The target was a DUF1877 domain-containing protein from Bacteroidota.

Target sequence: MGMVGNYLRVSKSDLEEYLADSSKLEDRVYNEETDSDDNLVYIDKSWEGIFFLLTGTGIGNSVKATAPLRWILIAPQEIDPDQDLGYGPACYTSIEQTKEIHNALNKITLDELKNRYNSEAMMELSVYPEIWNDLDALEYLLDNYIVLKEFYEKAALENQAVIIFLN

Starting minibinder sequence: MTEIERLLAEIDALFAELDELQHGMKNPIFPKPKGASQREYRRQAREFFAGEEPSPYELAHRPIFKVAQRLIYRVIELQEAEAAQ

The two are predicted to dock like this:
């Protein structure tokens, strides 16, 4: 099993629909057509490692991470706090918050992220899934980060909100 | 108890709960295959993880993500309550 990260970019009208009736979000992401949903991005188990590269800490000390980069994993609002999409409720960023994330990601080069990698610190913080002594761990993070950065660029350019959930 | 005192107590409890939650064991990953689309990545990952058992962490504890989300939201509420004084 394990906890995998999912990011969904949605229009303002779709976001409003899910806020009014969260079962519609569940229907969208647990659907036979989900594999072909071009607005849904899967980053495997890389979500906390990417969070560490961007913020310098793990989820256990996430209060020390600052916005807007904190919002790439722990956004300031939830779709429905009583809904469970696998490992908790979905959280989301508004259109404007999504643009703030995009702008912040643009200020960070890939080389800067490589320099932030710290296997000893990530193991000490128990960053999920605790693979940080493996030789290929950094490449795994960066490959998924590139997908996620491009996702936020697209969402920002198309004036979309982003919904985040673990399943 | 005042609203601020209640929020501080909840924040302390959430920190304590978060400290108890641990990633106790290495978990397998599925790296993105070179050149794979998102559709292909999701499909192959699902096949790779078919039959994977929950980790001891997942069997013994609530998801750490949910606890961290609650903690952040209570800290935001505290900041808003302090600003309103």
């Amino acid at each position: 099993m394990g906890m995998v990260g999912n990011y969904l970019r949605v229009s303002k009208s779709d976001l409003e629909e899910y806020l009014a009736d969260s079962s519609k979000l569940e229907d969208r992401v647990y659907n036979e057509e989900t594999d072909s949903d071009d607005n849904l991005v899967y980053i495997d188990k890389s979500w906390e490692g990417i969070f560490f590269l961007l913020t310098g800490t793990g989820i256990g000390n996430s209060v020390k991470a600052t916005a807007p980069l904190r919002w790439i994993l722990i956004a300031p609002q939830e779709i429905d706090p009583d809904q469970d999409l696998g490992y908790g409720p979905a959280c989301y960023t508004s259109i404007e918050q999504t643009k703030e994330i995009h702008n912040a990601l643009n200020k960070i080069t890939l080389d800067e992220l490589k320099n932030r990698y710290n296997s000893e610190a990530m193991m000490e913080l128990s960053v999920y899934p605790e693979i940080w002594n493996d030789l290929d761990a950094l490449e795994y993070l960066l490959d998924n980060y590139i997908v996620l950065k491009e996702f936020y660029e697209k969402a920002a350019l198309e004036n979309q909100a982003v919904i985040i959930f673990l399943n | 108890m005042t609203e601020i005192e209640r929020l501080l107590a909840e924040i302390d409890a959430l920190f304590a709960e978060l400290d108890e939650l641990q990633h106790g064991m290495k978990n397998p990953i599925f790296p993105k295959p070179k050149g794979a689309s998102q559709r292909e990545y999701r499909r192959q990952a699902r096949e790779f993880f078919a039959g994977e058992e929950p980790s001891p962490y997942e069997l013994a504890h609530r998801p750490i993500f949910k606890v961290a989300q609650r903690l952040i939201y209570r800290v935001i509420e505290l900041q808003e309550a302090e600003a309103a004084q």

All structures came from modelling, and effects on binding were computed from them rather than measured.

The first mutant, Q69->R, was expected to be a much weaker binder than the starting design, which served as the reference. In the binder's third helix, Q69 had only grazed target I74, E78, P89 and C91. Arginine might have paired with that glutamate, yet no reliable complex emerged.

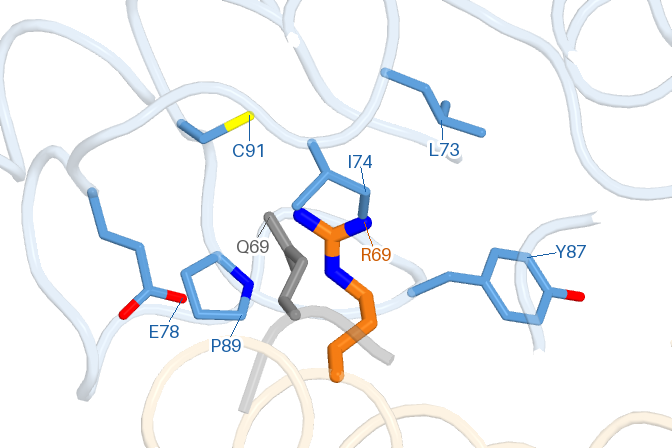
Q69->R near target I74, E78, P89 and C91, with the old side chain gray, the new one orange and target residues blue. Here and below, any dashes link polar atoms that lie close in one sampled model; only those that persist from model to model count as bonds in the text.

Swapping H23->D in the first helix left predicted binding about the same. Histidine had brushed target S126 and E130, and aspartate brushed only E130, while binder Y57 gained contact with target Y128. There was probably little to lose at this position, and the reference was kept.

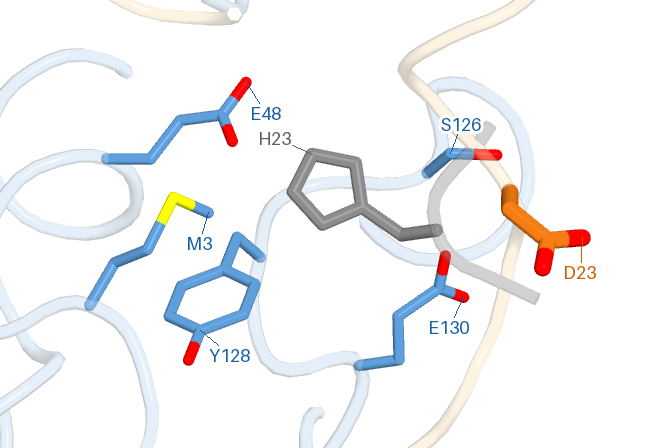
H23->D beside target S126, Y128 and E130.

With Y73->R in the third helix, the design was expected to bind about as well as the reference. Tyrosine had hydrogen-bonded to the backbone of target A75 and rested on P76 and E78. Arginine formed a salt bridge with E78 instead, possibly an even trade, although contacts also shifted elsewhere.

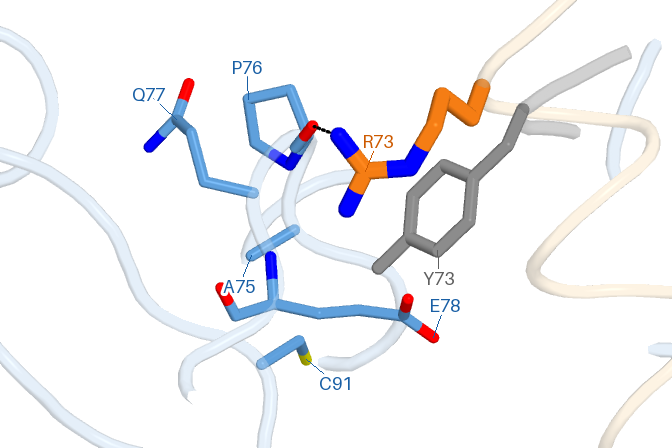
Y73->R with target A75, P76 and E78.

A far weaker binder was predicted for Q69->H. Histidine is polar, like glutamine, but carries a rigid ring, and the mutant could not be placed with confidence. Polarity alone was apparently insufficient beside target E78 and P89.

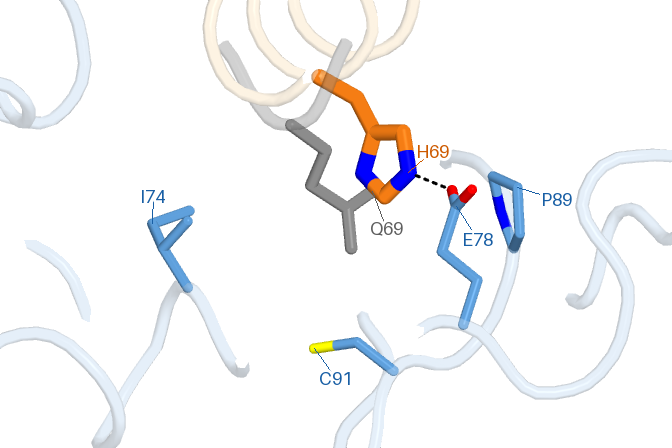
Q69->H among target I74, E78, P89 and C91.

The Q69->F mutant was also expected to bind much more weakly. A hydrophobic ring might have suited target I74 and P89, but no dependable pose was found. Glutamine's faint contacts did not explain this sensitivity.

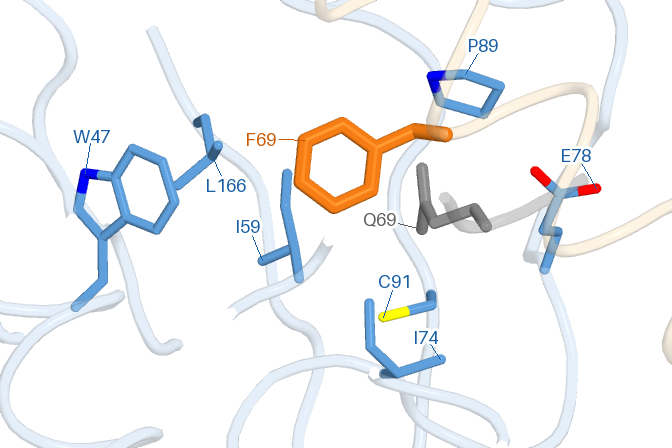
Q69->F near target W47, I59, I74 and P89.

Together, R42->L, E53->K and Y73->D gave a much weaker predicted binder with no settled pose. In the second helix, R42 had hydrogen-bonded to the backbones of target D35, D37 and L40, which a leucine side chain cannot do. Loop residue E53 had bonded to target M1 through its backbone, and aspartate at 73 would bring a negative charge near target E78. The blame could not be assigned to any one swap.

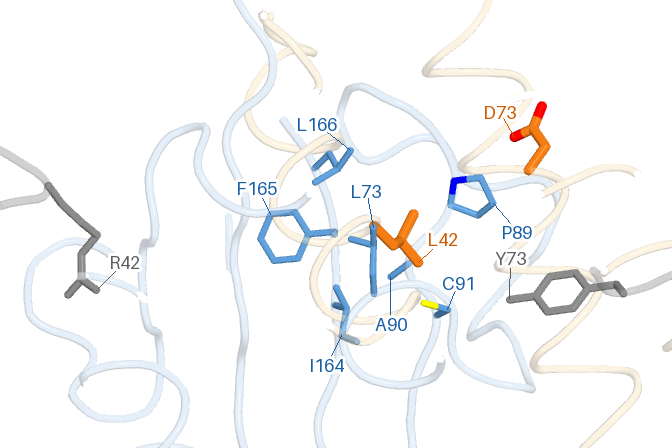
R42->L and Y73->D overlaid on the reference pose, with target L73, P89, C91 and L166.

The combination of I29->Q, P31->M and Q38->I was expected to weaken binding greatly. Binder loop residues I29 and P31 had lain against target Y140, with I29 also meeting I131. In the second helix, Q38 had touched target V41 and bonded to the backbone of Y42. The mutant's uncertain placement could reflect lost hydrophobic packing, a looser loop or the missing hydrogen bond.

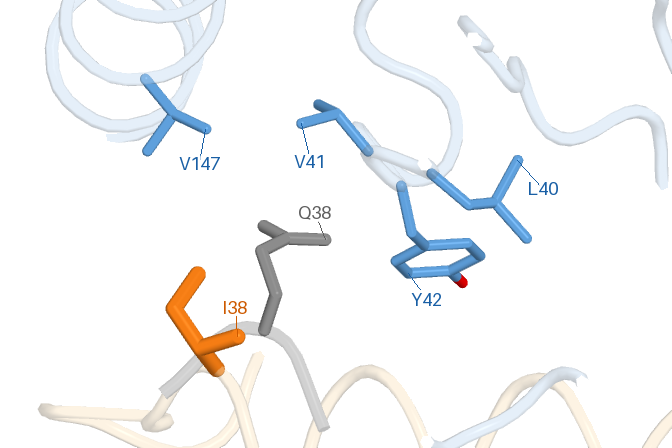
Q38->I overlaid on the reference pose, near target V41, Y42 and V147.

A mutant carrying H23->R, K32->R and Q69->I was predicted to be a far weaker binder. Of the original residues, only loop residue K32 had packed firmly, against target V147, and the new side chains could not be reliably located. The earlier single swaps made position 69 a suspect, though isoleucine was not tested alone.

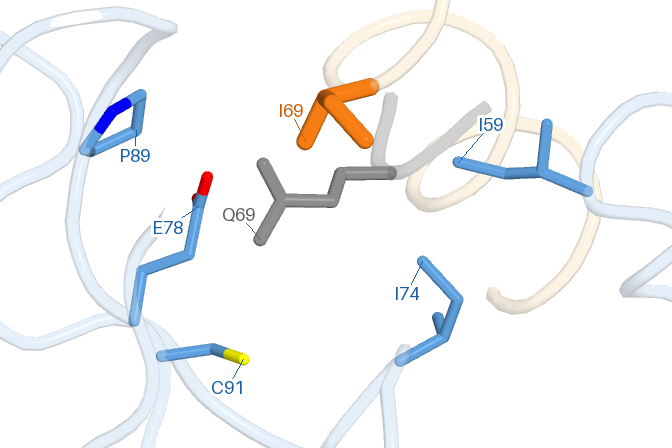
Q69->I with target I59, I74, E78 and P89.

On its own, R39->F in the second helix sharply lowered predicted affinity. Arginine had lain against target D35, whereas phenylalanine yielded no trustworthy complex. An uncharged aromatic ring plausibly suited this acidic stretch of the target poorly.

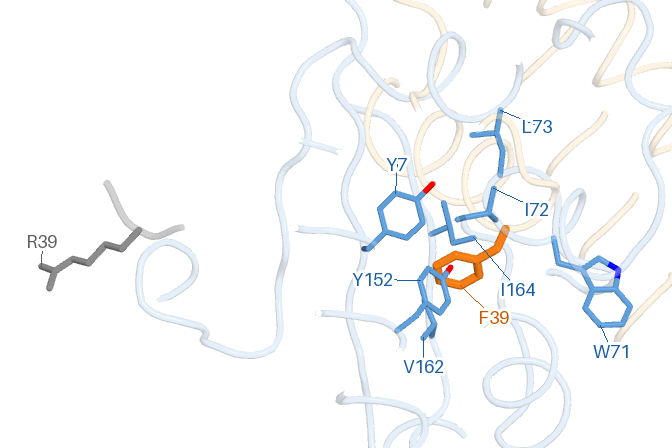
R39->F overlaid on the reference pose, with target W71, L73 and I164.

Much weaker binding was expected from H23->R, K32->E and E52->G, which left the pose unresolved. Binder loop residue E52 had packed against and hydrogen-bonded to target M1, and formed a salt bridge with target K45. Glycine removed that side chain, but the charge reversal near target V147 or the arginine at 23 could also have contributed.

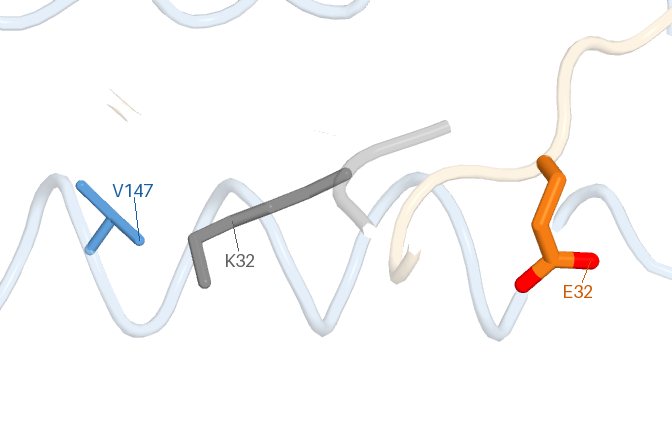
K32->E overlaid on the reference pose, beside target V147.

The swaps R42->M, A45->M and Y73->L likewise made a far weaker predicted binder, with no convincing pose. The side-chain hydrogen bonds from binder R42 and Y73 to the target backbone were no longer possible. Methionine may also have been too large where the second helix's A45 had sat against target Y42, but these effects were not separated.

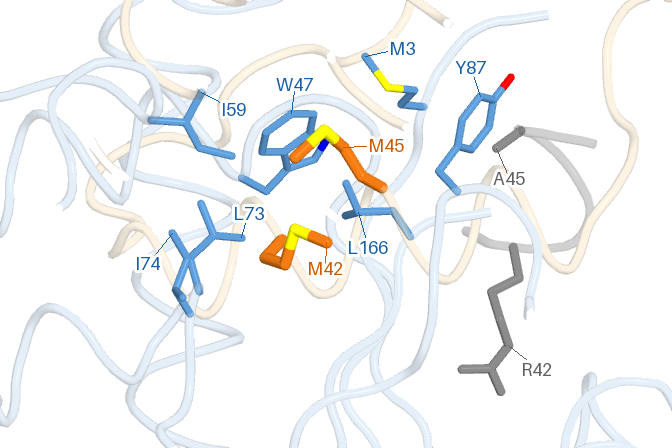
R42->M and A45->M overlaid on the reference pose, with target W47, I59, L73 and Y87.

The single swap E52->S was expected to give a much weaker binder. Short, neutral serine could not reproduce the salt bridge to target K45 and offered less surface to target M1. The lack of a reliable complex suggested that this reference depended on the glutamate side chain.

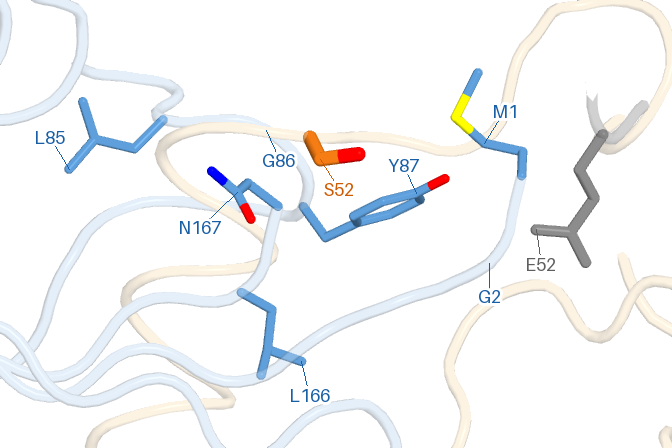
E52->S overlaid on the reference pose, with target M1, G2 and Y87.

Predicted binding was essentially unchanged by Y73->H. Histidine kept the packing against target E78 and hydrogen-bonded to the backbone of P76 in place of A75. As with arginine, another polar contact seemed able to stand in for tyrosine's. The starting design remained the reference.

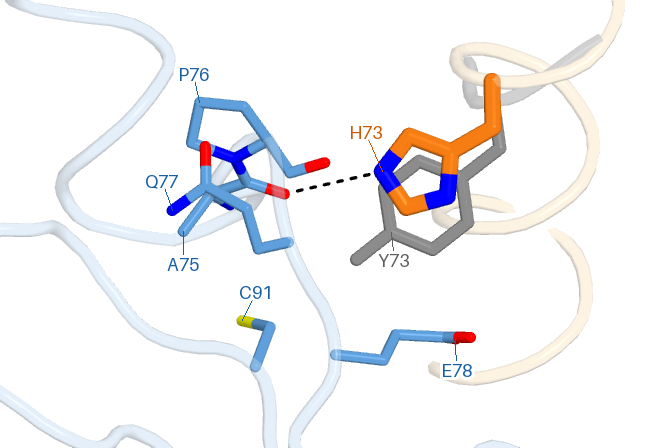
Y73->H beside target A75, P76 and E78.

Combining R46->K, P56->E and F65->W produced a mutant expected to be a much stronger binder, and it became the reference. Lysine in the second helix preserved the salt bridge to target D35, while position 56 in the third helix made no lasting contact before or after. Further along that helix, F65 had packed against target I59, L73 and L166. Tryptophan kept these, reached P89, C91, I164 and F165, and hydrogen-bonded to the L73 backbone.

Elsewhere, binder Q22 gained hydrogen bonds to target L125 and S126, as did binder Q69 to target E78, while binder R42 lost its packing against target D35. The larger indole ring, with its NH donor, was the likeliest source of the gain, but no mutant isolated it.

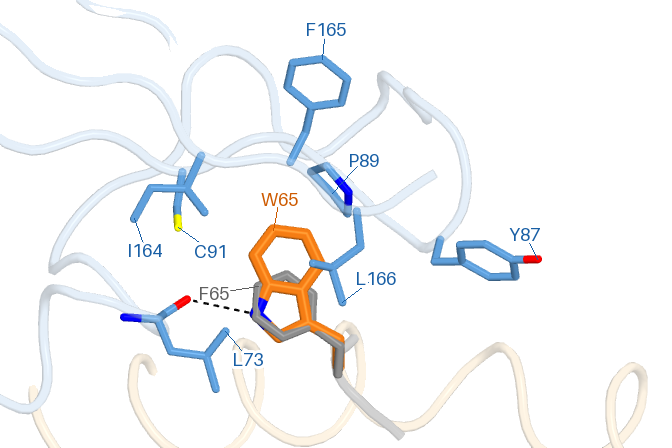
F65->W among target L73, P89, C91, I164, F165 and L166.

Against this new reference, F15->K in the first helix was expected to be an equally good binder, or nearly so. Phenylalanine had leaned on target V63, and lysine found no steady partner. That hydrophobic contact appeared dispensable, but the swap was not adopted.

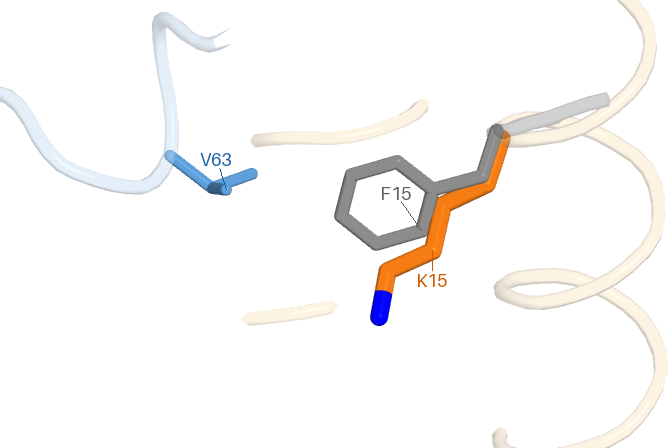
F15->K near target V63.

Introducing L18->I, E58->P and L71->F made the design a much weaker predicted binder, without a credible pose. In the first helix, L18 had rested on target G60. In the third, E58 had skimmed target M1 and G2, and L71 had met target V63. Proline may have distorted the helix, or the reshaped hydrophobic side chains may have fitted badly.

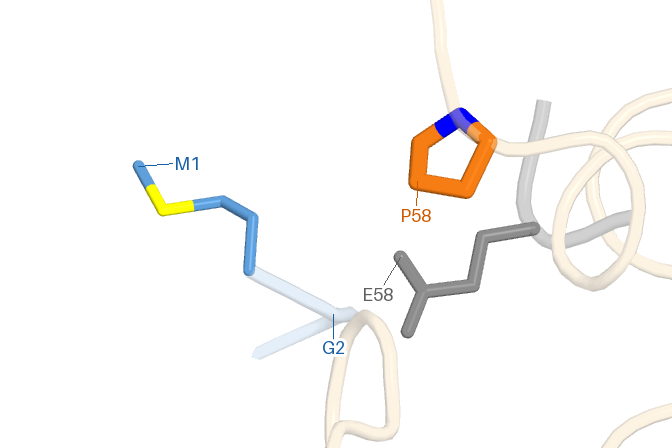
E58->P overlaid on the reference pose, near target M1 and G2.

The loop swap K26->P was expected to yield a stronger binder and was carried forward. Lysine had packed against target E130 and I131 and formed a salt bridge with D134, whereas proline made no stable contact. Binder F15, N27 and R62 gained contacts with target G60, P129 and Y87, respectively, while some first-helix contacts disappeared. These exchanges did not clearly explain the gain; proline may have stiffened the loop in a useful shape.

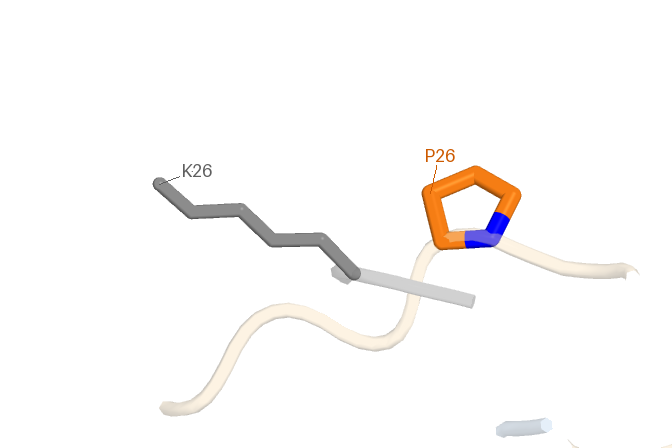
K26->P with the old binder overlaid on the new pose and no target residue close enough to draw.

In this background, Q69->K made little difference to predicted binding, and the reference stood. Glutamine's hydrogen bond to the backbone of target P89 gave way to light contacts with I74, Y87 and P89, while binder H61 gained packing against target M3. The tolerance could have reflected either lysine's flexibility or an interface changed by the retained swaps.

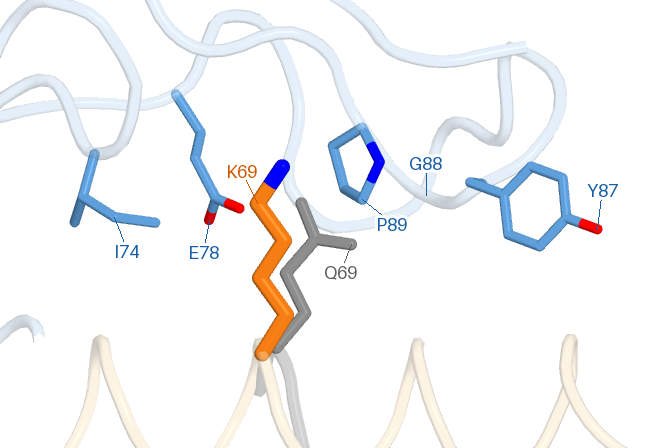
Q69->K beside target I74, Y87 and P89.

The best design therefore carried K26->P, R46->K, P56->E and F65->W, and was expected to be a much stronger binder than the start.

Final sequence: MTEIERLLAEIDALFAELDELQHGMPNPIFPKPKGASQREYRRQAKEFFAGEEPSEYELAHRPIWKVAQRLIYRVIELQEAEAAQ

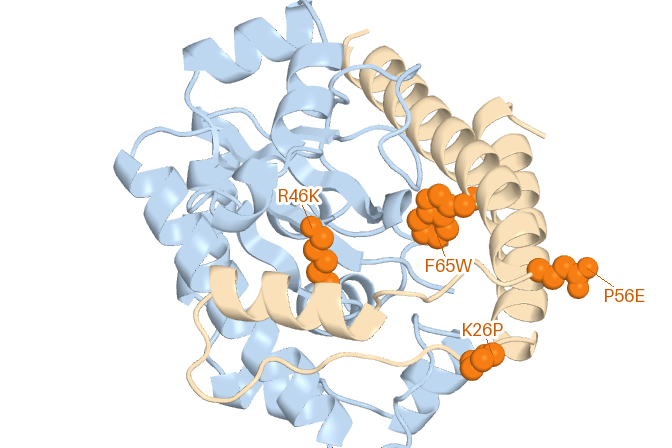
The final complex, with the target pale blue, the binder pale orange and side chains that differ from the start as orange spheres.

For this target, the predictions favored tryptophan at binder position 65, at least alongside K46 and E56. In the final model it lay against target M3, W47, I59, Y87 and L166 and bonded to the Y87 backbone. The favored second helix presented basic residues at 39, 42 and 46 to the acidic region around target D35, with Q38 and R42 bonding to the target backbone and a small A45 against target Y42. In the binder loop, proline was preferred at 26, and the best design kept nonpolar I29 and P31 against target Y140.

Binder positions 15 and 23 accepted lysine and aspartate, respectively, and 73 accepted arginine or histidine, each retaining a polar contact. Glutamine was the safest choice at 69, where lysine was tolerated in the improved design but arginine, histidine and phenylalanine were strongly disfavored in the original. The predictions also argued against phenylalanine at 39 and serine at 52, although E52 was no longer a steady contact in the final model. With less certainty, because the swaps came in groups, they discouraged nonpolar replacements at 38 and 42 and proline at 58.